Side-chain replacements in a minibinder against an archaeal restriction endonuclease

The target is an archaeal restriction endonuclease, or possibly one domain of it: MRRTDPGERWGDVVADSDATAAEYRDRGWTAVAAHPGDVNPVADAARVDVLLPGSEFEEANALVGDAEIDAVRVYAAAGEGVEYRLVVAEDDDAAVAVCVPTYLGTDEFEVLRAAADAAGALTVRLRPLDDRDVVEIDVTDPAVFFDEPADA

The starting binder is: SPYEFEYEVDVEELIKEKEGVIHVRAPDGGVALFPVYLEEVRGEPWVSIMLYIPDNYSPSEEILEELRKLALELIKELNERVKEILENQ

Computed backbone of the complex, before any changes:
């Protein structure tokens, strides 16, 4: 059986991110759907770095940079050799959401899982091209990011 | 990067097709894939790159780190290049 084309599911995950943000907006929330330029695992730090356009970084920073994020939801998908995770950070009190699609090759995903399990947390770090600032989303239970929901 | 990677980028084809794949040959003879996408974000062009290591290639940690640096350099270059070309149309 032949391997599918790399990155074939990325467009779908980005579209799901856009749709998810639109659902928040339909409920009266302010939401941004990020469009990452790159997703870089940093296993030694139990972290994944997500590169954003400057305008999206500034909006995400304005919405959740200093906010009390009270929920992180993660939607999972997989392609041949790639694990996709759509991370949604919510601040319910402010009615804001930041949707961050990510991808990791399967080997790197498992290395990151082991590091995050050992650390007891995973950090999703947003940054702009010029690297002047960061926004961190703390996933305090790594299973939220790494595990797929059980059918039962 | 102190490593010499071989690759070719057809920016005009990326603009036309909105997607592509850059094949990047590493110094150890392996080939990594950089799927590339051109989107519109808030009315502006935005280029993204995915780093994909095929199942039959296991780069050293050092080469993998250099591939990630190359991807960041290419994202900056391609975003500048695409914006320039589109502004001159």
């Amino acid at each position: 059986m032949r391997r599918t084309d790399p990155g074939e599911r990325w467009g779908d995950v980005v579209a799901d991110s856009d749709a998810t943000a639109a659902e928040y907006r339909d409920r009266g929330w302010t939401a941004v759907a990020a469009h990452p330029g790159d997703v870089n695992p940093v296993a030694d730090a139990a972290r994944v770095d997500v590169l954003l356009p400057g305008s999206e970084f500034e909006e995400a920073n304005a919405l959740v940079g200093d906010a009390e994020i009270d929920a992180v939801r993660v939607y999972a998908a997989a392609g041949e050799g790639v694990e996709y995770r759509l991370v949604v950070a919510e601040d319910d009190d402010a009615a804001v959401a930041v949707c961050v699609p990510t991808y990791l090759g399967t080997d790197e995903f498992e290395v990151l899982r082991a590091a995050a399990d050992a650390a007891g947390a995973l950090t999703v770090r947003l940054r702009p091209l010029d690297d002047r600032d960061v926004v961190e989303i703390d996933v305090t239970d790594p299973a939220v990011f790494f595990d797929e929901p059980a059918d039962a | 990067s102190p490593y010499e990677f071989e690759y070719e980028v057809d920016v005009e084809e990326l603009i036309k097709e909105k997607e592509g794949v850059i094949h990047v040959r590493a110094p150890d003879g392996g080939v990594a894939l950089f799927p590339v996408y051109l989107e519109e974000v808030r009315g502006e062009p935005w280029v993204s790159i995915m780093l994909y290591i095929p199942d039959n290639y296991s780069p050293s940690e050092e080469i993998l780190e250099e591939l990630r640096k190359l991807a960041l350099e290419l994202i900056k270059e391609l975003n500048e290049r695409v914006k320039e070309i589109l502004e001159n149309q």

All structures and effects described here are predicted rather than measured, and real binding may differ.

Trial 1 makes the replacement Y37→F in the binder's second strand, where the tyrosine lies against target W10 and hydrogen-bonds to the backbone of target G7. The variant outperforms the start in silico and becomes the template, the running best on which further replacements are made. F37 keeps the W10 contact without the hydrogen bond, which suggests that a plain ring suits this nonpolar patch better than one bearing a hydroxyl.

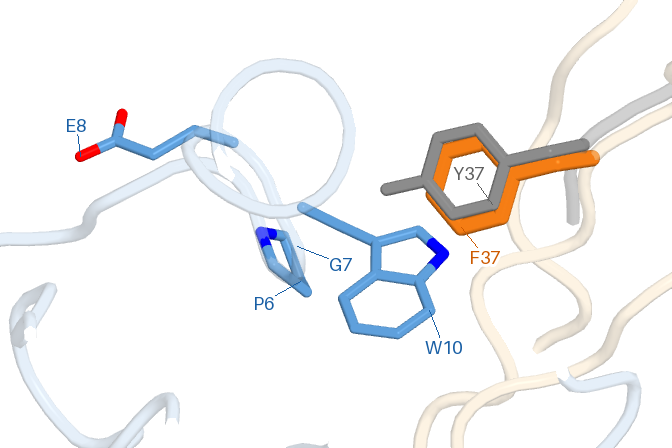
Y37→F, with the old side chain in gray, the new one in orange, and target P6, G7, E8 and W10 in blue. Dashes in these pictures mark polar contacts in a single prediction; the discussion ignores those that don't recur across predictions.

Trial 2 tests E39→Y on the same strand, where the glutamate only grazes target V14 and H35. The replacement is predicted to be beneficial and joins the template. Y39 rests against both residues and hydrogen-bonds to target W10, while binder W46 gains contact with target L51. The ring probably covers surface that the glutamate leaves open, outweighing some lost contact between binder R42 and target E59.

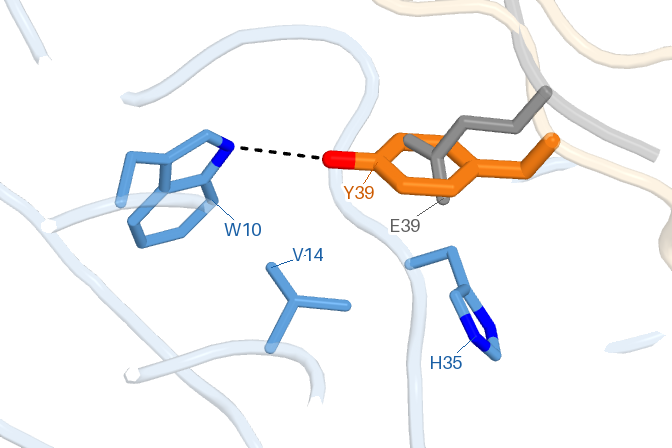
E39→Y beside target W10, V14 and H35.

Trial 3 introduces I75→S in the binder's second helix, where the isoleucine sits against target D38 and L51. This is predicted to destabilize the complex severely, and the template stands. Serine hardly reaches target L51 and L129, and the backbone hydrogen bond between binder I49 and target G37 disappears. Nonpolar bulk here seems to help seat the neighboring strand as well.

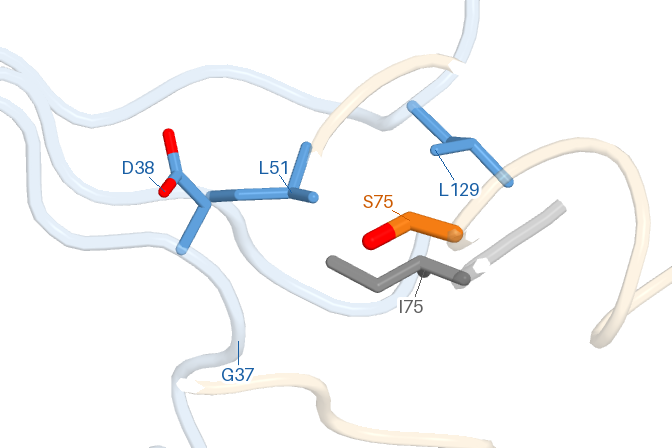
I75→S with target G37, D38, L51 and L129.

In trial 4, K76→M replaces the next helix residue, a lysine leaning on target L129. The change is predicted to be neutral and is not kept. Methionine makes only glancing contact with L129, which binder W46 now touches, so a close fit at position 76 may matter little.

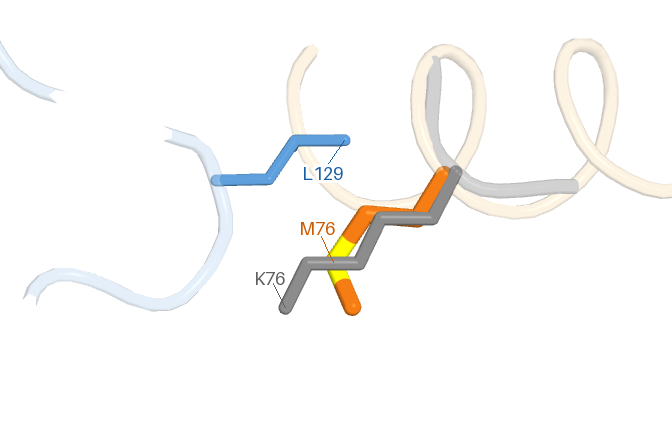
K76→M next to target L129.

Trial 5 makes F37→L, replacing the binder ring that meets target W10. The variant underperforms the template in silico, so F37 stays. Leucine still touches W10, and the contacts alone do not explain the difference; a flat ring may simply match the tryptophan better than a branched chain.

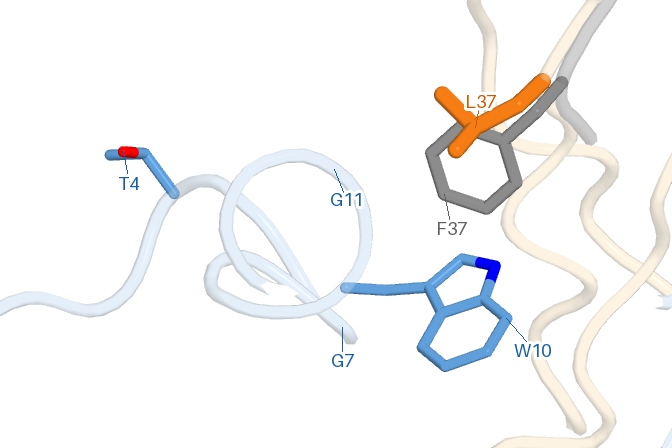
F37→L among target T4, G7, W10 and G11.

Trial 6 tests W46→R in the binder's third strand. The tryptophan hydrogen-bonds to the backbone of target H35 and nestles among target H35, G37, L51, L52 and P53. The replacement is predicted to be strongly deleterious and is dropped. Arginine keeps the P53 contact, hydrogen-bonds to target S55 and forms a salt bridge with target E56, but leaves the rest of the pocket, and binder V41 and S48 lose contacts too. The new polar bonds apparently cannot make up for a large, well-enclosed ring.

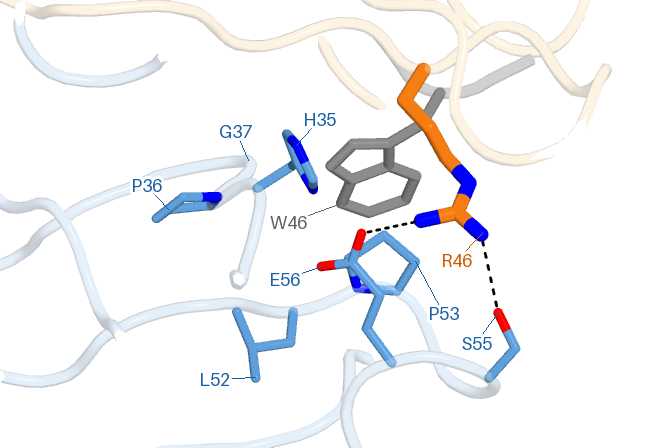
W46→R with target H35, P36, G37, L52, P53, S55 and E56.

Trial 7 makes I49→V on the same strand, at a residue whose backbone hydrogen-bonds to target Y103 and to the backbone of target G37. In silico it underperforms the template, which is retained. Valine keeps the G37 bond but loses the one to Y103, and binder R68 loses contact with target P41. The smaller side chain may subtly shift how the strand sits.

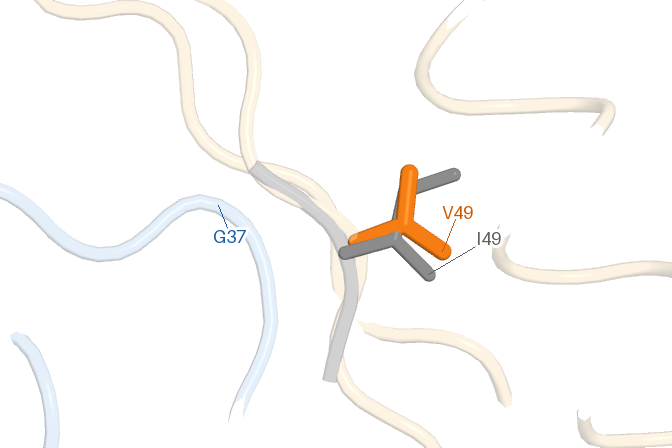
I49→V alongside target G37.

Trial 8 introduces R68→M in the binder's second helix. The arginine hydrogen-bonds to target N40, lies against target P41 and forms a salt bridge with target E108. The replacement is predicted to destabilize the complex and is set aside. Methionine merely touches N40, so the loss of the charge pair and hydrogen bond is the likely cost.

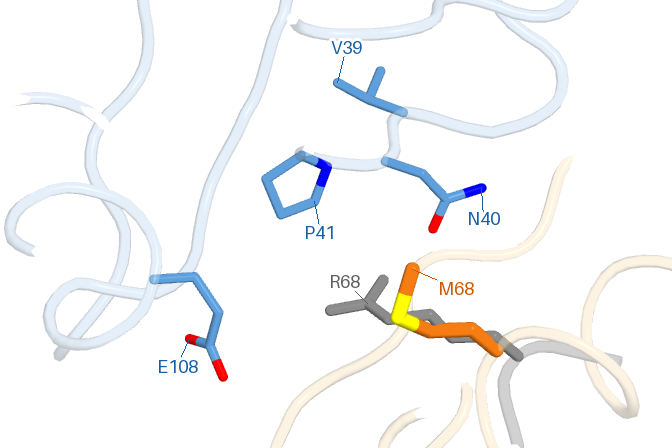
R68→M near target V39, N40, P41 and E108.

Trial 9 puts R68→Y at the same site facing target N40, P41 and E108. The predicted effect is deleterious, and R68 remains. Tyrosine contacts P41 and E108, and binder L64 also reaches E108, but the polar bonds are gone. Covering this surface seems less useful than complementing its charge and polarity.

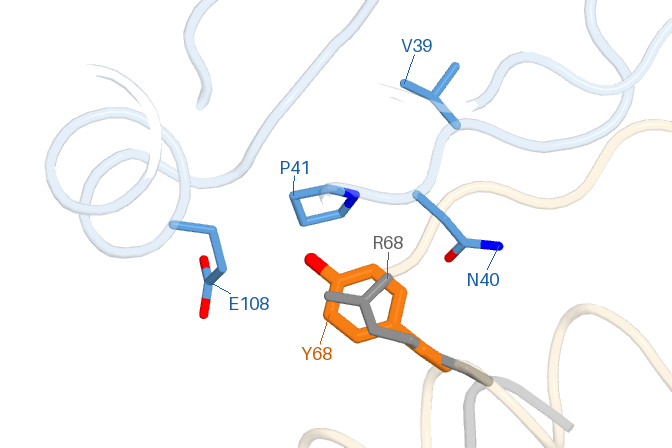
R68→Y near target V39, N40, P41 and E108.

In trial 10, L72→D alters a residue of the same helix that lightly brushes target L51 and L129. The variant underperforms by a wide margin in silico and is discarded. The aspartate sits close to target D38, and binder R68 loses its hydrogen bond to target N40. Repulsion between the acids is a plausible cause, along with the cost of placing a charge beside leucines.

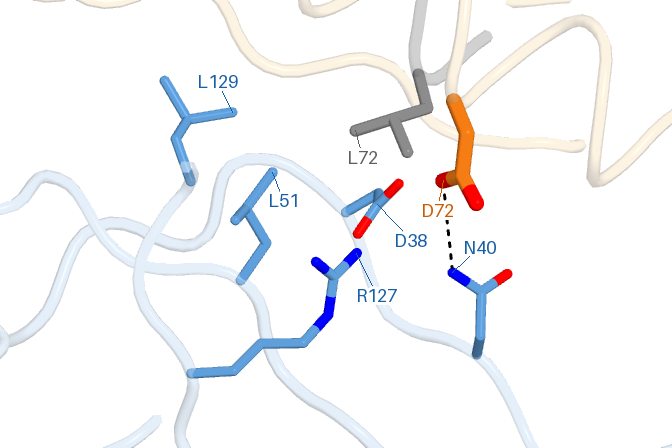
L72→D with target D38, N40, L51, R127 and L129.

Trial 11 tests I49→N, at the binder residue whose backbone bonds to target G37 and Y103. A large destabilization is predicted, so the template keeps I49. Both hydrogen bonds survive, and although binder Y39 loses contact with target H35, the contacts hardly explain so large an effect. Together with the valine result, this suggests that isoleucine's nonpolar bulk and preference for strands support the binder's own structure.

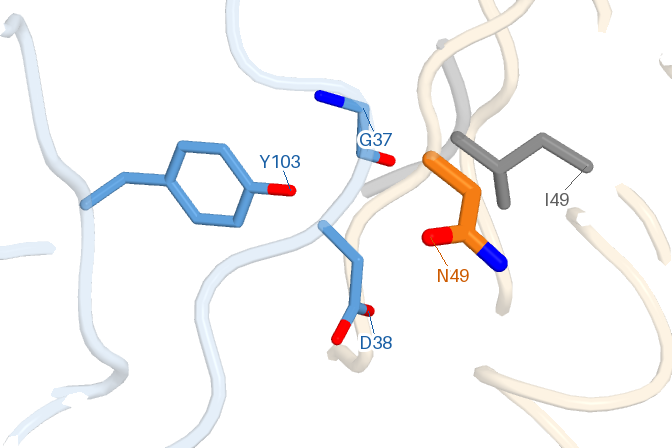
I49→N beside target G37, D38 and Y103.

Trial 12 makes G20→T in the binder's first strand, where the glycine has no lasting contact with the target. The variant is level with the template in silico and is not adopted. Threonine finds no regular partner either, probably because the position lies outside the interface.

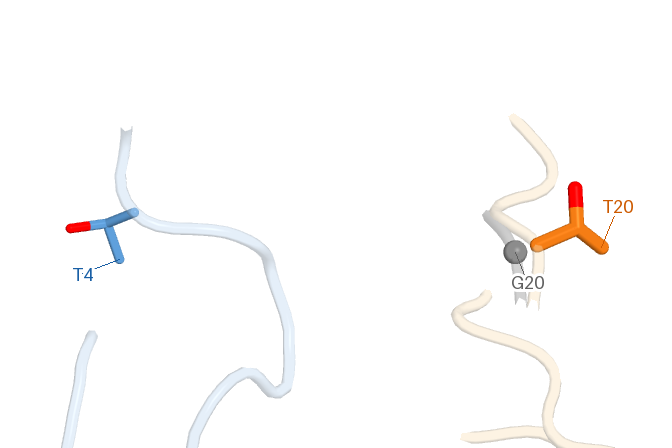
G20→T shown with target T4.

Trial 13 introduces E17→N in the binder's first helix, at a glutamate that does not consistently reach the target. The predicted effect is neutral, leaving the template unchanged. Asparagine is equally unengaged, so the charge here seems to contribute little.

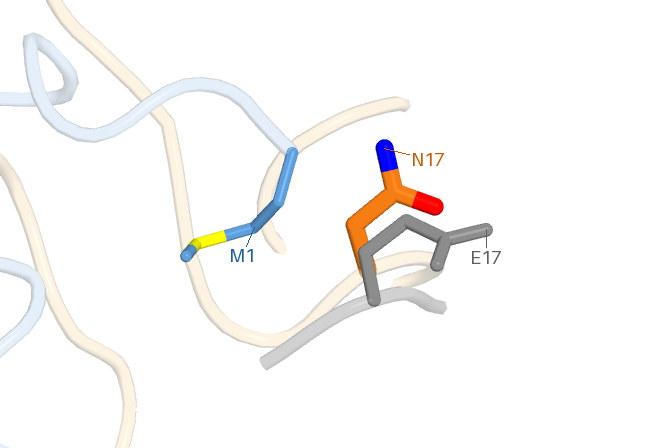
E17→N shown with target M1.

In trial 14, K76→E reverses the charge of the binder lysine that rests on target L129. This is predicted to be deleterious and is not carried forward. Glutamate still touches L129, so the contacts offer no direct explanation. Since uncharged methionine is tolerated, the trouble is more likely the added negative charge, facing an acidic target, than the missing positive one.

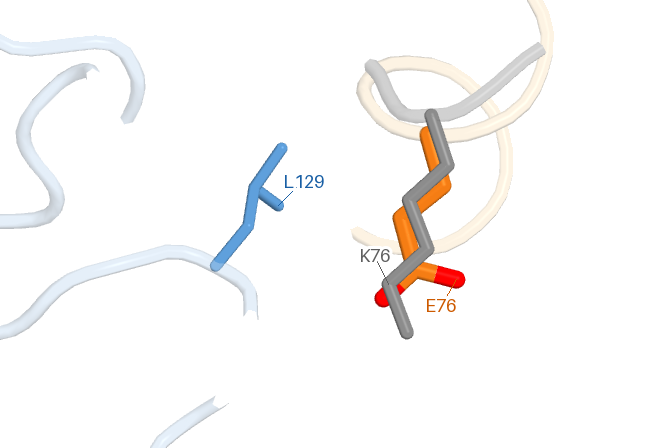
K76→E next to target L129.

Trial 15 tests Y52→K in the binder's third strand, where the ring meets target P6 and V82. The replacement is predicted neither to stabilize nor to destabilize the complex, and Y52 is kept. Lysine preserves both contacts and hydrogen-bonds to the backbone of target E80. Its long aliphatic stem apparently stands in for the ring, with no net gain from the added bond.

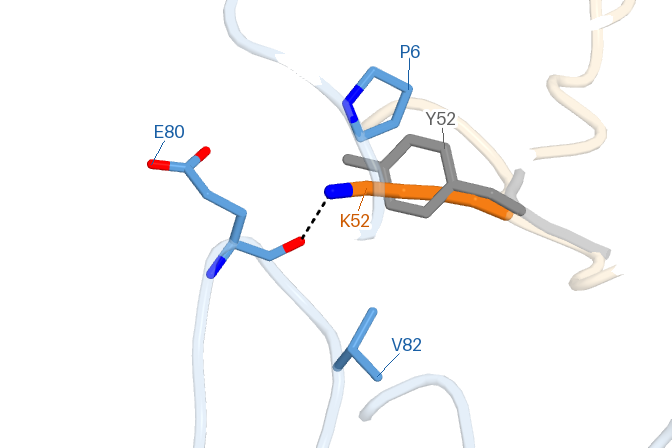
Y52→K among target P6, E80 and V82.

Trial 16 makes L72→F, enlarging the binder leucine that just reaches target L51 and L129. In silico the variant roughly matches the template, which stays as it is. Phenylalanine fits more closely against both leucines, but binder R68 loses its hydrogen bond to target N40 and its contact with target P41. The gain and the loss may cancel.

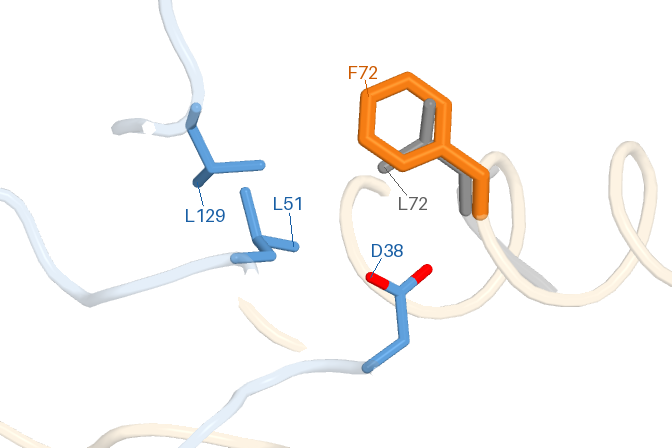
L72→F with target D38, L51 and L129.

Trial 17 introduces P35→F in the binder's second strand, where the proline sits against target P6. The replacement is predicted to stabilize the complex and enters the template. F35 spans target P6 and G7, while binder M50 trades its G7 contact for P6 and binder L33 lets go of P6. The ring probably covers this patch more fully, and removing a proline may also suit the strand.

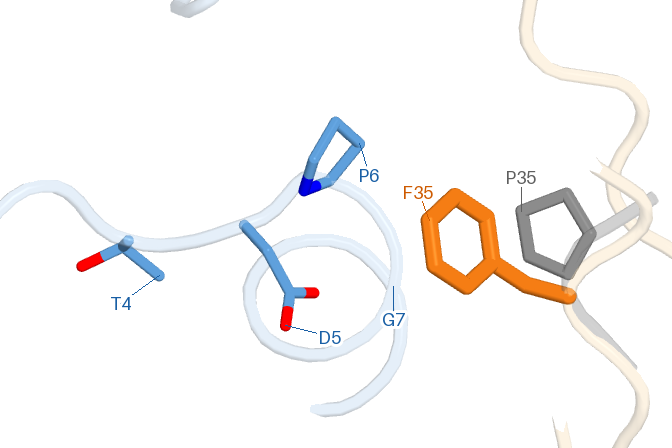
P35→F beside target T4, D5, P6 and G7.

The best design overall carries P35→F/Y37→F/E39→Y. It far outperforms the start in silico, and its interface is predicted with confidence. Its sequence is: SPYEFEYEVDVEELIKEKEGVIHVRAPDGGVALFFVFLYEVRGEPWVSIMLYIPDNYSPSEEILEELRKLALELIKELNERVKEILENQ

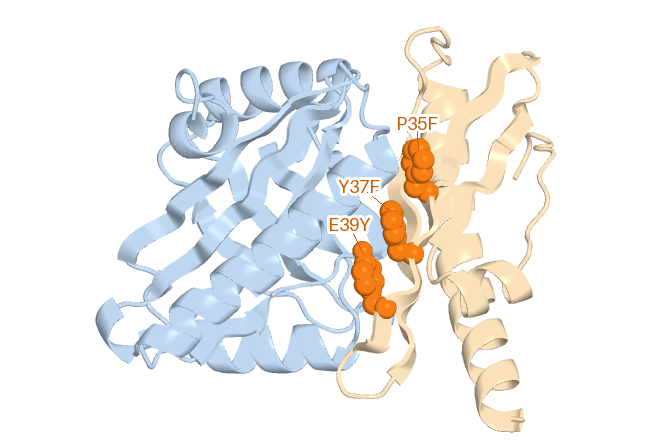
The whole final complex, with the target in pale blue, the binder in pale orange and the side chains that differ from the start as orange spheres.

Against this target, the predictions favor a row of aromatic side chains on the binder's second strand: phenylalanine at 35 and 37 over target P6, G7 and W10, and tyrosine at 39 against target V14 and H35. They also favor keeping binder W46 in the pocket around target H35 and P53, binder I49 where the backbone pairs with target G37, binder I75 against target D38 and L51, and binder R68 opposite target N40 and E108. Binder positions 17, 20 and 52 tolerate the replacements tried, as do 72 and 76 when the new side chain is nonpolar. The predictions disfavor acidic residues at binder positions 72 and 76, smaller or polar ones at 49 and 75, the loss of the ring at 37 or 46, and uncharged substitutes for the arginine at 68.